Designing a minibinder against a putative pre-16S rRNA nuclease

The target is a putative pre-16S rRNA nuclease from Gammaproteobacteria, and its sequence here may be a single domain.

Target sequence: MHPPLVIAFDFGLRQIGVAVGQGLTGTASPLETLRARDGAPDWSALKALVDTWRPGRLLVGLPLNMDDTESPMSARARKFAERLGRVTNTPVELVDERLSSREAADRSSRPRRDAGSHAAAAAVIAETWLAEQD

The binder is a helical protein of 93 residues.

Starting design: DKELKEIKKAFEKFAEKFAERSKSDEMSEDIVKYFYEKFFKIFIKLYKYMRNKKRNGKYTDKEEKEVEKLAEKMFEIQEEAEELFEELRRRRR

Predicted structure:
């Protein structure tokens, strides 16, 4: 069995990157960057996005400190993930962003503006997670 | 709506080619992946069309029903492609 279709989120207080990943091919595509106010997106629009794609799993990047401790942003990402699960009624998994940063470095041949966008970061999160499901 | 017509035509062309190749014994895991990648790009275009229509408030009831029907057909094709991929994978083993 291959992993399901996933939607990944690169959480931020003012912007949240969104990407869709497909388990059959192990690839992801950036979808958009959502505007957020203090970490809160338009929840009805976000629910509609998830309903459109019918993903089997949602992924939220977890920005840990290099010493494995949580940062204030880690706590905010966890709160976003909890509400995301309640709003969408879809399983949510937190993904260590340090691993996706390493994967992004491995793909450094891509244009810098793509690597710097929130939606591109979400796509890396999705591809990293999909690669680990083999 | 010109953009929706283009998306529908792209999907119909894709679906016809996929159905044609699915009946032949020339299908492989790599070919299924190729079709799935093309299919996914069309689905992303449909999603962006839907998002733009909702944002601009120009989404008619007719357009919404057409998009819903198209999305359901896309989900059906997605399931068929995934099943075929797993079947081909089992035959390789």
């Amino acid at each position: 069995m291959h992993p399901p279709l996933v939607i990944a989120f690169d959480f931020g207080l003012r912007q949240i990157g969104v990407a869709v990943g497909q388990g059959l091919t192990g690839t992801a595509s950036p979808l958009e960057t959502l505007r957020a106010r203090d970490g809160a997106p338009d929840w009805s629009a976000l629910k509609a996005l998830v309903d459109t794609w019918r993903p089997g799993r949602l992924l939220v990047g977890l920005p840990l400190n290099m010493d494995d401790t949580e940062s204030p942003m880690s706590a905010r990402a966890r709160k976003f993930a909890e509400r995301l699960g309640r709003v969408t009624n879809t399983p949510v998994e937190l993904v260590d962003e340090r691993l996706s940063s390493r994967e992004a470095a491995d793909r450094s041949s891509r244009p810098r503006r793509d690597a710097g966008s929130h939606a591109a970061a979400a796509a890396v999160i999705a591809e990293t997670w999909l690669a680990e499901q083999d | 709506d010109k953009e929706l017509k283009e998306i529908k035509k792209a999907f119909e062309k894709f679906a016809e080619k996929f159905a044609e190749r699915s009946k032949s014994d020339e299908m492989s895991e790599d070919i299924v992946k190729y079709f799935y990648e093309k299919f996914f790009k069309i689905f992303i275009k449909l999603y962006k069309y839907m998002r733009n229509k909702k944002r601009n408030g120009k989404y008619t009831d007719k357009e919404e029903k057409e998009v819903e029907k198209l999305a359901e057909k896309m989900f059906e094709i997605q399931e068929e492609a995934e099943e075929l991929f797993e079947e081909l994978r089992r035959r390789r083993r």

The target's site spans strands (including Leu5, Val20, Gln22, Leu31 and Glu32), a helix (Leu49, Thr52 and Trp53) and loops (including Leu24, Thr25 and Arg54). The binder meets it with its second and third helices. All structures and effects on binding described here are computer predictions, not measurements. Each round is compared with the working design, the best one up to that point.

1. What does the swap Y47M do? The binder's Tyr47 lies against the target's Leu31, Glu32, Leu49, Thr52 and Trp53, and hydrogen bonds to Glu32. Predicted affinity is about the same, and the starting design stays. Methionine touches only Trp53, so the contacts do not explain this tolerance, though a flexible, nonpolar chain may suit the patch.

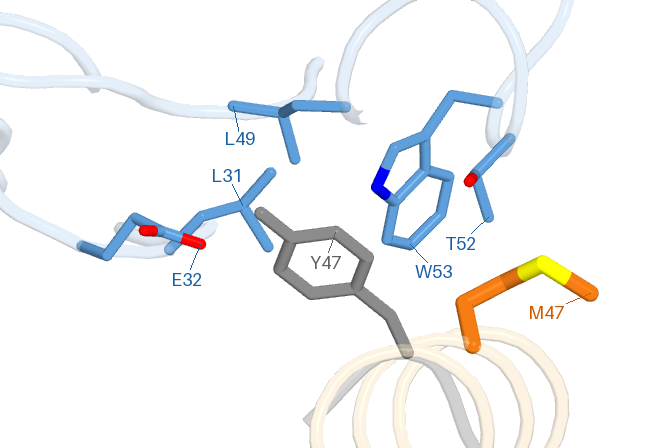
Y47M beside the target's Leu31, Glu32, Leu49, Thr52 and Trp53, with the old side chain gray, the new one orange and target residues blue. Throughout, dashed lines are the polar contacts of just the one model drawn; the discussion ignores those that don't recur across predictions.

2. How about Y47R, which puts a positive charge where the same tyrosine bonds to the target's Glu32? Predicted binding is far weaker, and the swap is dropped. No reliable bound arrangement emerges to inspect. Plausibly, placing a charge among the target's leucines and tryptophan costs more than a nearby glutamate can repay.

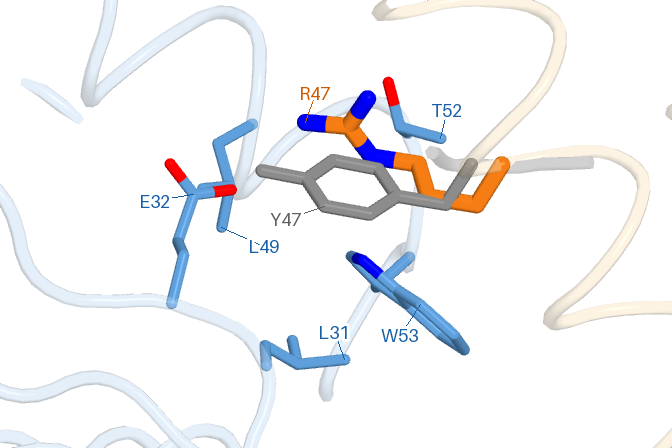
Y47R with the target's Leu31, Glu32, Leu49, Thr52 and Trp53.

3. Can A71V matter, when Ala71 in the binder's third helix has no steady contact with the target? The variant is predicted to bind more tightly and becomes the working design. Valine only grazes the target's Arg54. Its extra bulk may fill space at the rim or steady the helix, but so faint a contact does not settle the cause.

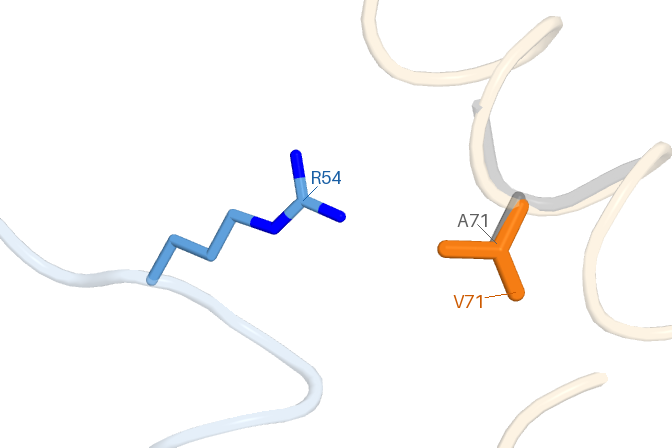
A71V near the target's Arg54.

4. What follows from F75H, where the binder's phenylalanine rests on the target's Trp53 and Arg54? Predicted affinity is higher, and the swap is carried forward. Histidine keeps these contacts and adds a hydrogen bond to the backbone of the target's Thr52. Elsewhere, the binder's Arg51 bonds to the target's Leu31 backbone, while its Tyr47 leaves Thr52. A ring that can both pack and hydrogen bond probably suits this spot, where a target helix gives way to a loop.

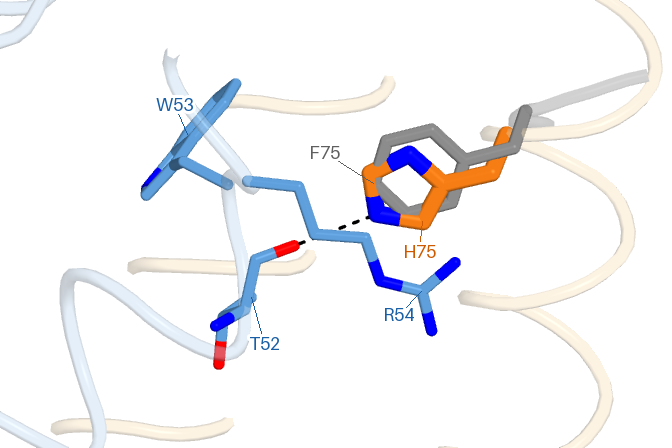
F75H with the target's Thr52, Trp53 and Arg54.

5. Does E37D change anything, given that Glu37 in the binder's second helix leans on the target's Thr25? Predicted binding is essentially unchanged, so the swap is not kept. Aspartate carries the same charge on a shorter chain and has no steady contact, suggesting that the touch on Thr25 contributes little.

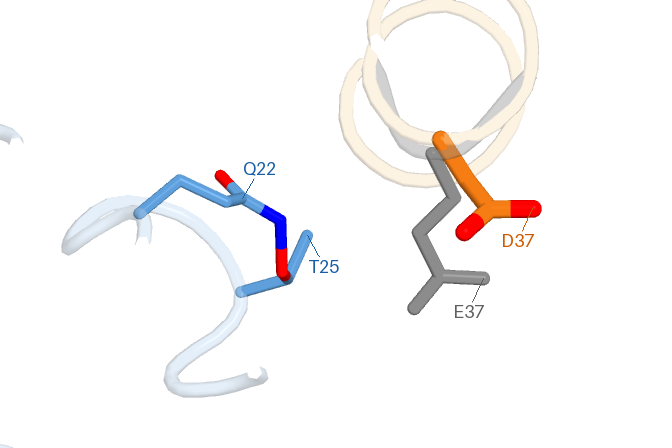
E37D near the target's Gln22 and Thr25.

6. What of Y49F, which removes a hydroxyl from a second-helix binder residue with no steady target contact? The variant is level with the working design by the score and is set aside. Phenylalanine does not engage the target either, so the hydroxyl seems unimportant to the interface.

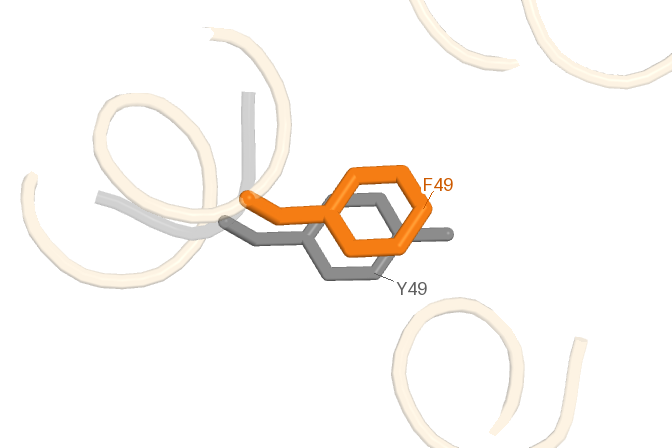
Y49F, with no target residue close enough to be drawn.

7. And if a hydroxyl is added, by F43Y, to the binder ring that sits on the target's Trp53? The swap is predicted to diminish binding and is discarded. Tyrosine stays on Trp53 and bonds to the backbone of the target's Thr52, but the binder's His75 loses its packing on Trp53 and gains a hydrogen bond to the target's Arg54. The hydroxyl may crowd the histidine, showing how a new bond can come at a neighbor's expense.

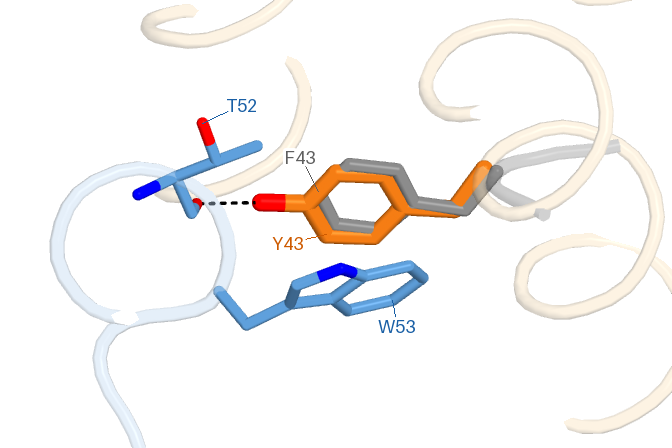
F43Y with the target's Thr52 and Trp53.

8. How does R89K fare, late in the binder's third helix, where arginine just brushes the target's Met1 and His2? Predicted affinity hardly moves, and Arg89 stays. Lysine makes no steady contact, and the binder's Arg51 loses its bond to the target's Leu31 backbone. Neither interaction appears to carry much weight.

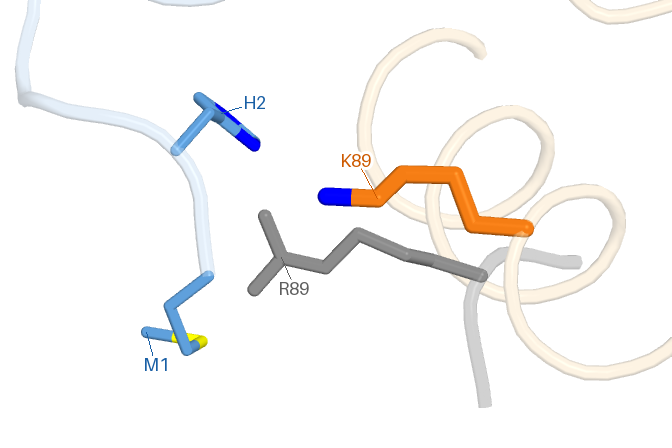
R89K near the target's Met1 and His2.

9. What happens with I44K, when the binder's Ile44 nestles against the target's Val20, Leu31 and Trp53? The variant is predicted to bind about as tightly and is not adopted. Lysine leaves Val20 but still lies along Leu31 and Trp53, and it hydrogen bonds to the target's Ser29 and Pro30 backbone. The binder's Arg55 loses a salt bridge to the target's Glu32. Lysine's carbon stem probably stands in for isoleucine while its charged tip finds polar partners.

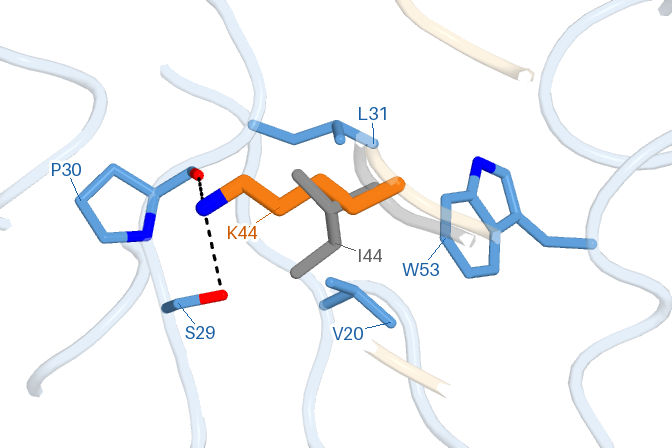
I44K with the target's Val20, Ser29, Pro30, Leu31 and Trp53.

10. What is the effect of R51Q, given that the binder's Arg51 bonds to the target's Leu31 backbone and lies against Glu32? Predicted binding is much the same, and the working design stands. Glutamine only skims Glu32, and the binder's Arg55 again loses its salt bridge there. These polar contacts seem dispensable, perhaps because water competes for them.

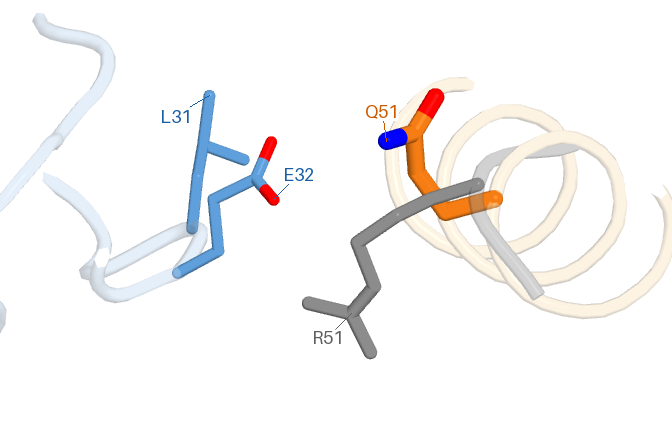
R51Q with the target's Leu31 and Glu32.

11. Where does Y47K lead? The binder's Tyr47 now covers the target's Leu31, Glu32, Leu49 and Trp53, still bonded to Glu32. Predicted affinity is far lower, so tyrosine stays. Lysine abandons the leucines and Glu32, lying on Thr52 and Trp53 and bonding to the Thr52 backbone. The salt bridge from the binder's Glu72 to the target's Arg54 also goes. As with arginine, a positive charge seems poorly suited to this largely nonpolar patch.

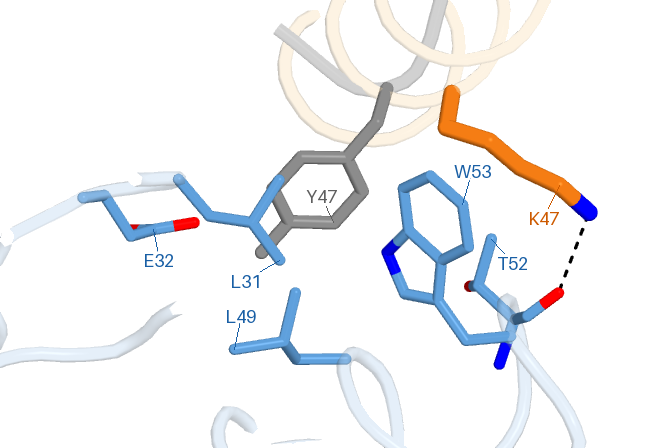
Y47K with the target's Leu31, Glu32, Leu49, Thr52 and Trp53.

12. What do E37D and M74I do together? The binder's Glu37 touches the target's Thr25, while Met74, in the third helix, has no steady target contact. The pair is predicted to boost binding, and both swaps enter the working design. Aspartate lightly touches the target's Gln22, Thr25 and Thr27, and isoleucine stays off the target. The binder's Phe40, Phe43 and Glu82 newly reach the target's Gly21, Thr52 and Pro4, respectively, while contacts with its His2 are lost. Since E37D alone was neutral, the gain may come from M74I or from the combination, perhaps through a small shift in how the helices sit.

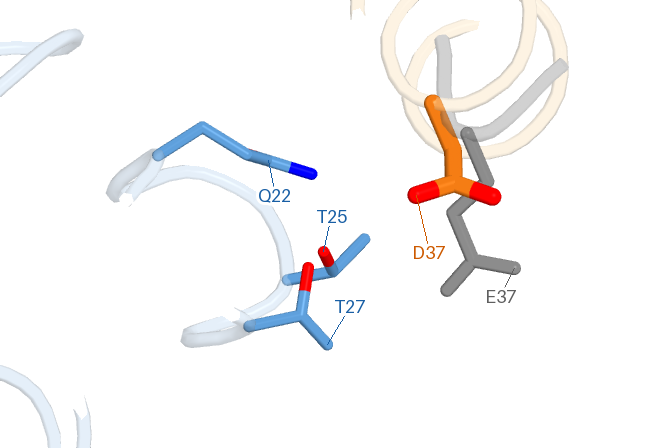
E37D near the target's Gln22, Thr25 and Thr27.

13. What about K17E with Y47W? Lys17, in the binder's first helix, has no steady target contact, and Tyr47 lies on the target's Leu31, Leu49 and Trp53 while bonding to Glu32. Predicted affinity is comparable, and neither swap is kept. Glu17 stays clear of the target. Tryptophan covers the leucines, Thr52 and Trp53 without the Glu32 bond. Another broad ring probably serves here, although the paired swap prevents a clean reading.

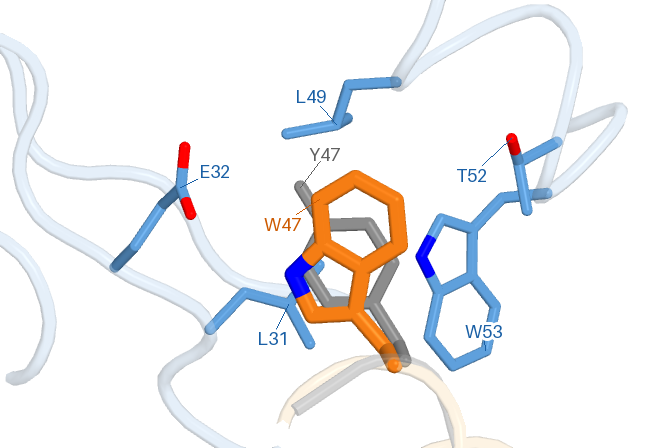
Y47W with the target's Leu31, Glu32, Leu49, Thr52 and Trp53.

14. How does the design respond to F40N with Y47I? The binder's Phe40 spans the target's Leu5, Val20, Gly21, Gln22 and Trp53, and Tyr47 holds its place by Leu31, Glu32, Leu49 and Trp53. The variant is far inferior by the score, and both swaps are dropped. Asparagine meets only Gln22, with a hydrogen bond, and isoleucine reaches only Thr52 and Trp53. Losing both rings probably leaves too much nonpolar surface uncovered, but the blame cannot be divided between them.

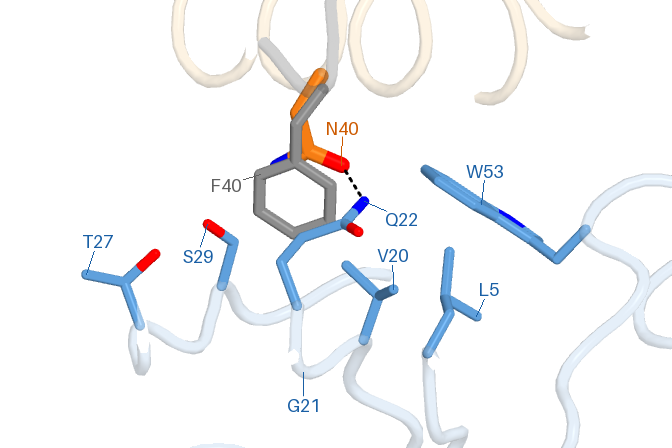
F40N with the target's Leu5, Val20, Gly21, Gln22, Thr27, Ser29 and Trp53.

15. What does F40I do alone, replacing that same ring over the target's strands and Trp53? Predicted binding is about equally strong, and Phe40 remains. Isoleucine touches only the target's Gln22, to which the binder's Asp37 now hydrogen bonds. The contacts do not readily explain why so much packing can go, but a ring is evidently not required here.

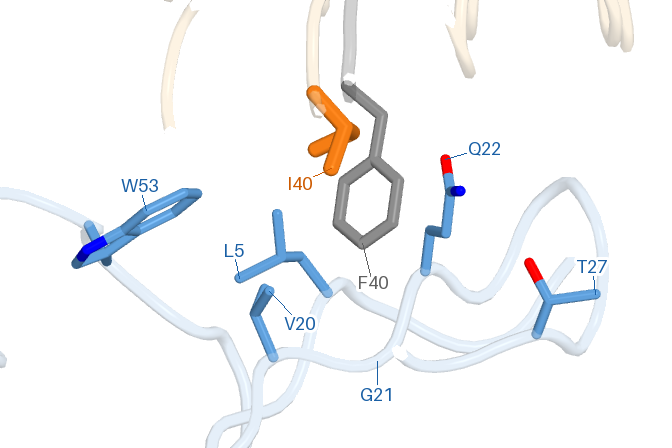
F40I with the target's Leu5, Val20, Gly21, Gln22, Thr27 and Trp53.

16. Does Q78V make a difference, where glutamine in the binder's third helix only grazes the target's Leu5? Predicted affinity holds steady, and the swap is left out. Valine has no steady contact. The binder's Glu82 and Glu86 return to the target's His2 as contacts with its Pro4 and Gly21 fade, suggesting that this edge can rearrange at little cost.

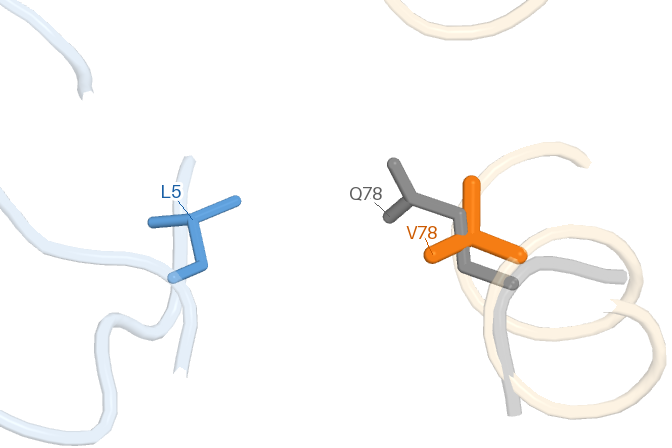
Q78V near the target's Leu5.

17. What comes of Y47L, putting leucine where the binder's tyrosine meets the target's Leu31, Glu32, Leu49 and Trp53? The variant is predicted to bind far more weakly, so Tyr47 stays. Leucine keeps Leu31, Leu49 and Trp53 but loses Glu32, and the binder's Phe43 comes off the target's Thr52. The missing hydrogen bond is an incomplete explanation, since methionine and tryptophan also lack it. A short, branched chain may simply fit poorly, though methionine was tested on an earlier design.

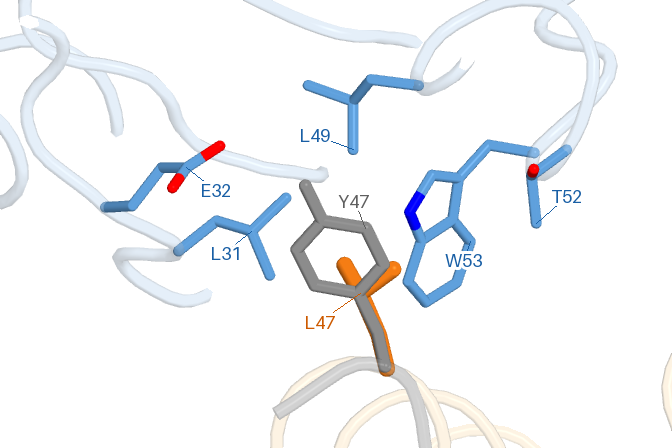
Y47L with the target's Leu31, Glu32, Leu49, Thr52 and Trp53.

The best design overall comes from round 12 and carries E37D, A71V, M74I and F75H. Its predicted binding is far stronger than that of the starting design, and its interface is modelled with confidence.

Final design: DKELKEIKKAFEKFAEKFAERSKSDEMSEDIVKYFYDKFFKIFIKLYKYMRNKKRNGKYTDKEEKEVEKLVEKIHEIQEEAEELFEELRRRRR

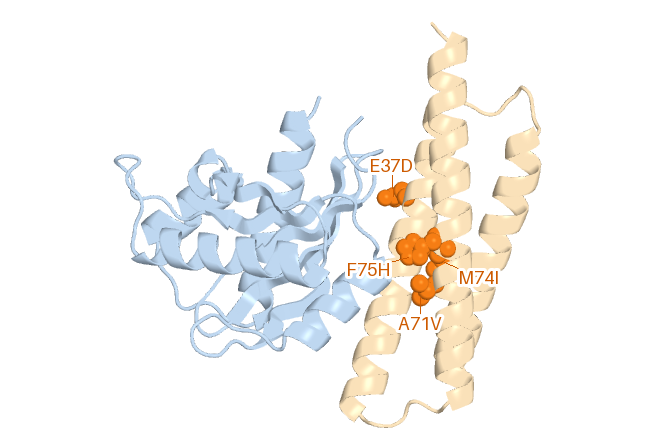
The whole final complex, with the target pale blue, the binder pale orange and side chains that differ from the start as orange spheres.

So what does this target want? The predictions favor a second helix that covers the target's Trp53 and the neighboring Val20, Leu31 and Leu49, using binder positions 40, 43, 44 and 47. Position 47 is the most sensitive of those tested. Tyrosine serves well, and methionine and tryptophan appear tolerated, but arginine, lysine and leucine are to be avoided. Position 43 prefers phenylalanine to tyrosine. Position 40 accepts phenylalanine or isoleucine, though asparagine there combined with isoleucine at 47 fares badly. Position 44 takes isoleucine or lysine, whose stem can pack while its tip reaches polar groups.

On the binder's third helix, the predictions favor histidine at 75, which packs on the target's Trp53 and Arg54 and bonds to its Thr52 backbone. They also favor valine at 71, and isoleucine at 74 together with aspartate at 37, for reasons the contacts leave open. The swaps tried at binder positions 49, 51, 78 and 89 change little. Extra hydrogen bonds are best sought where they leave the packing around the target's Trp53 intact.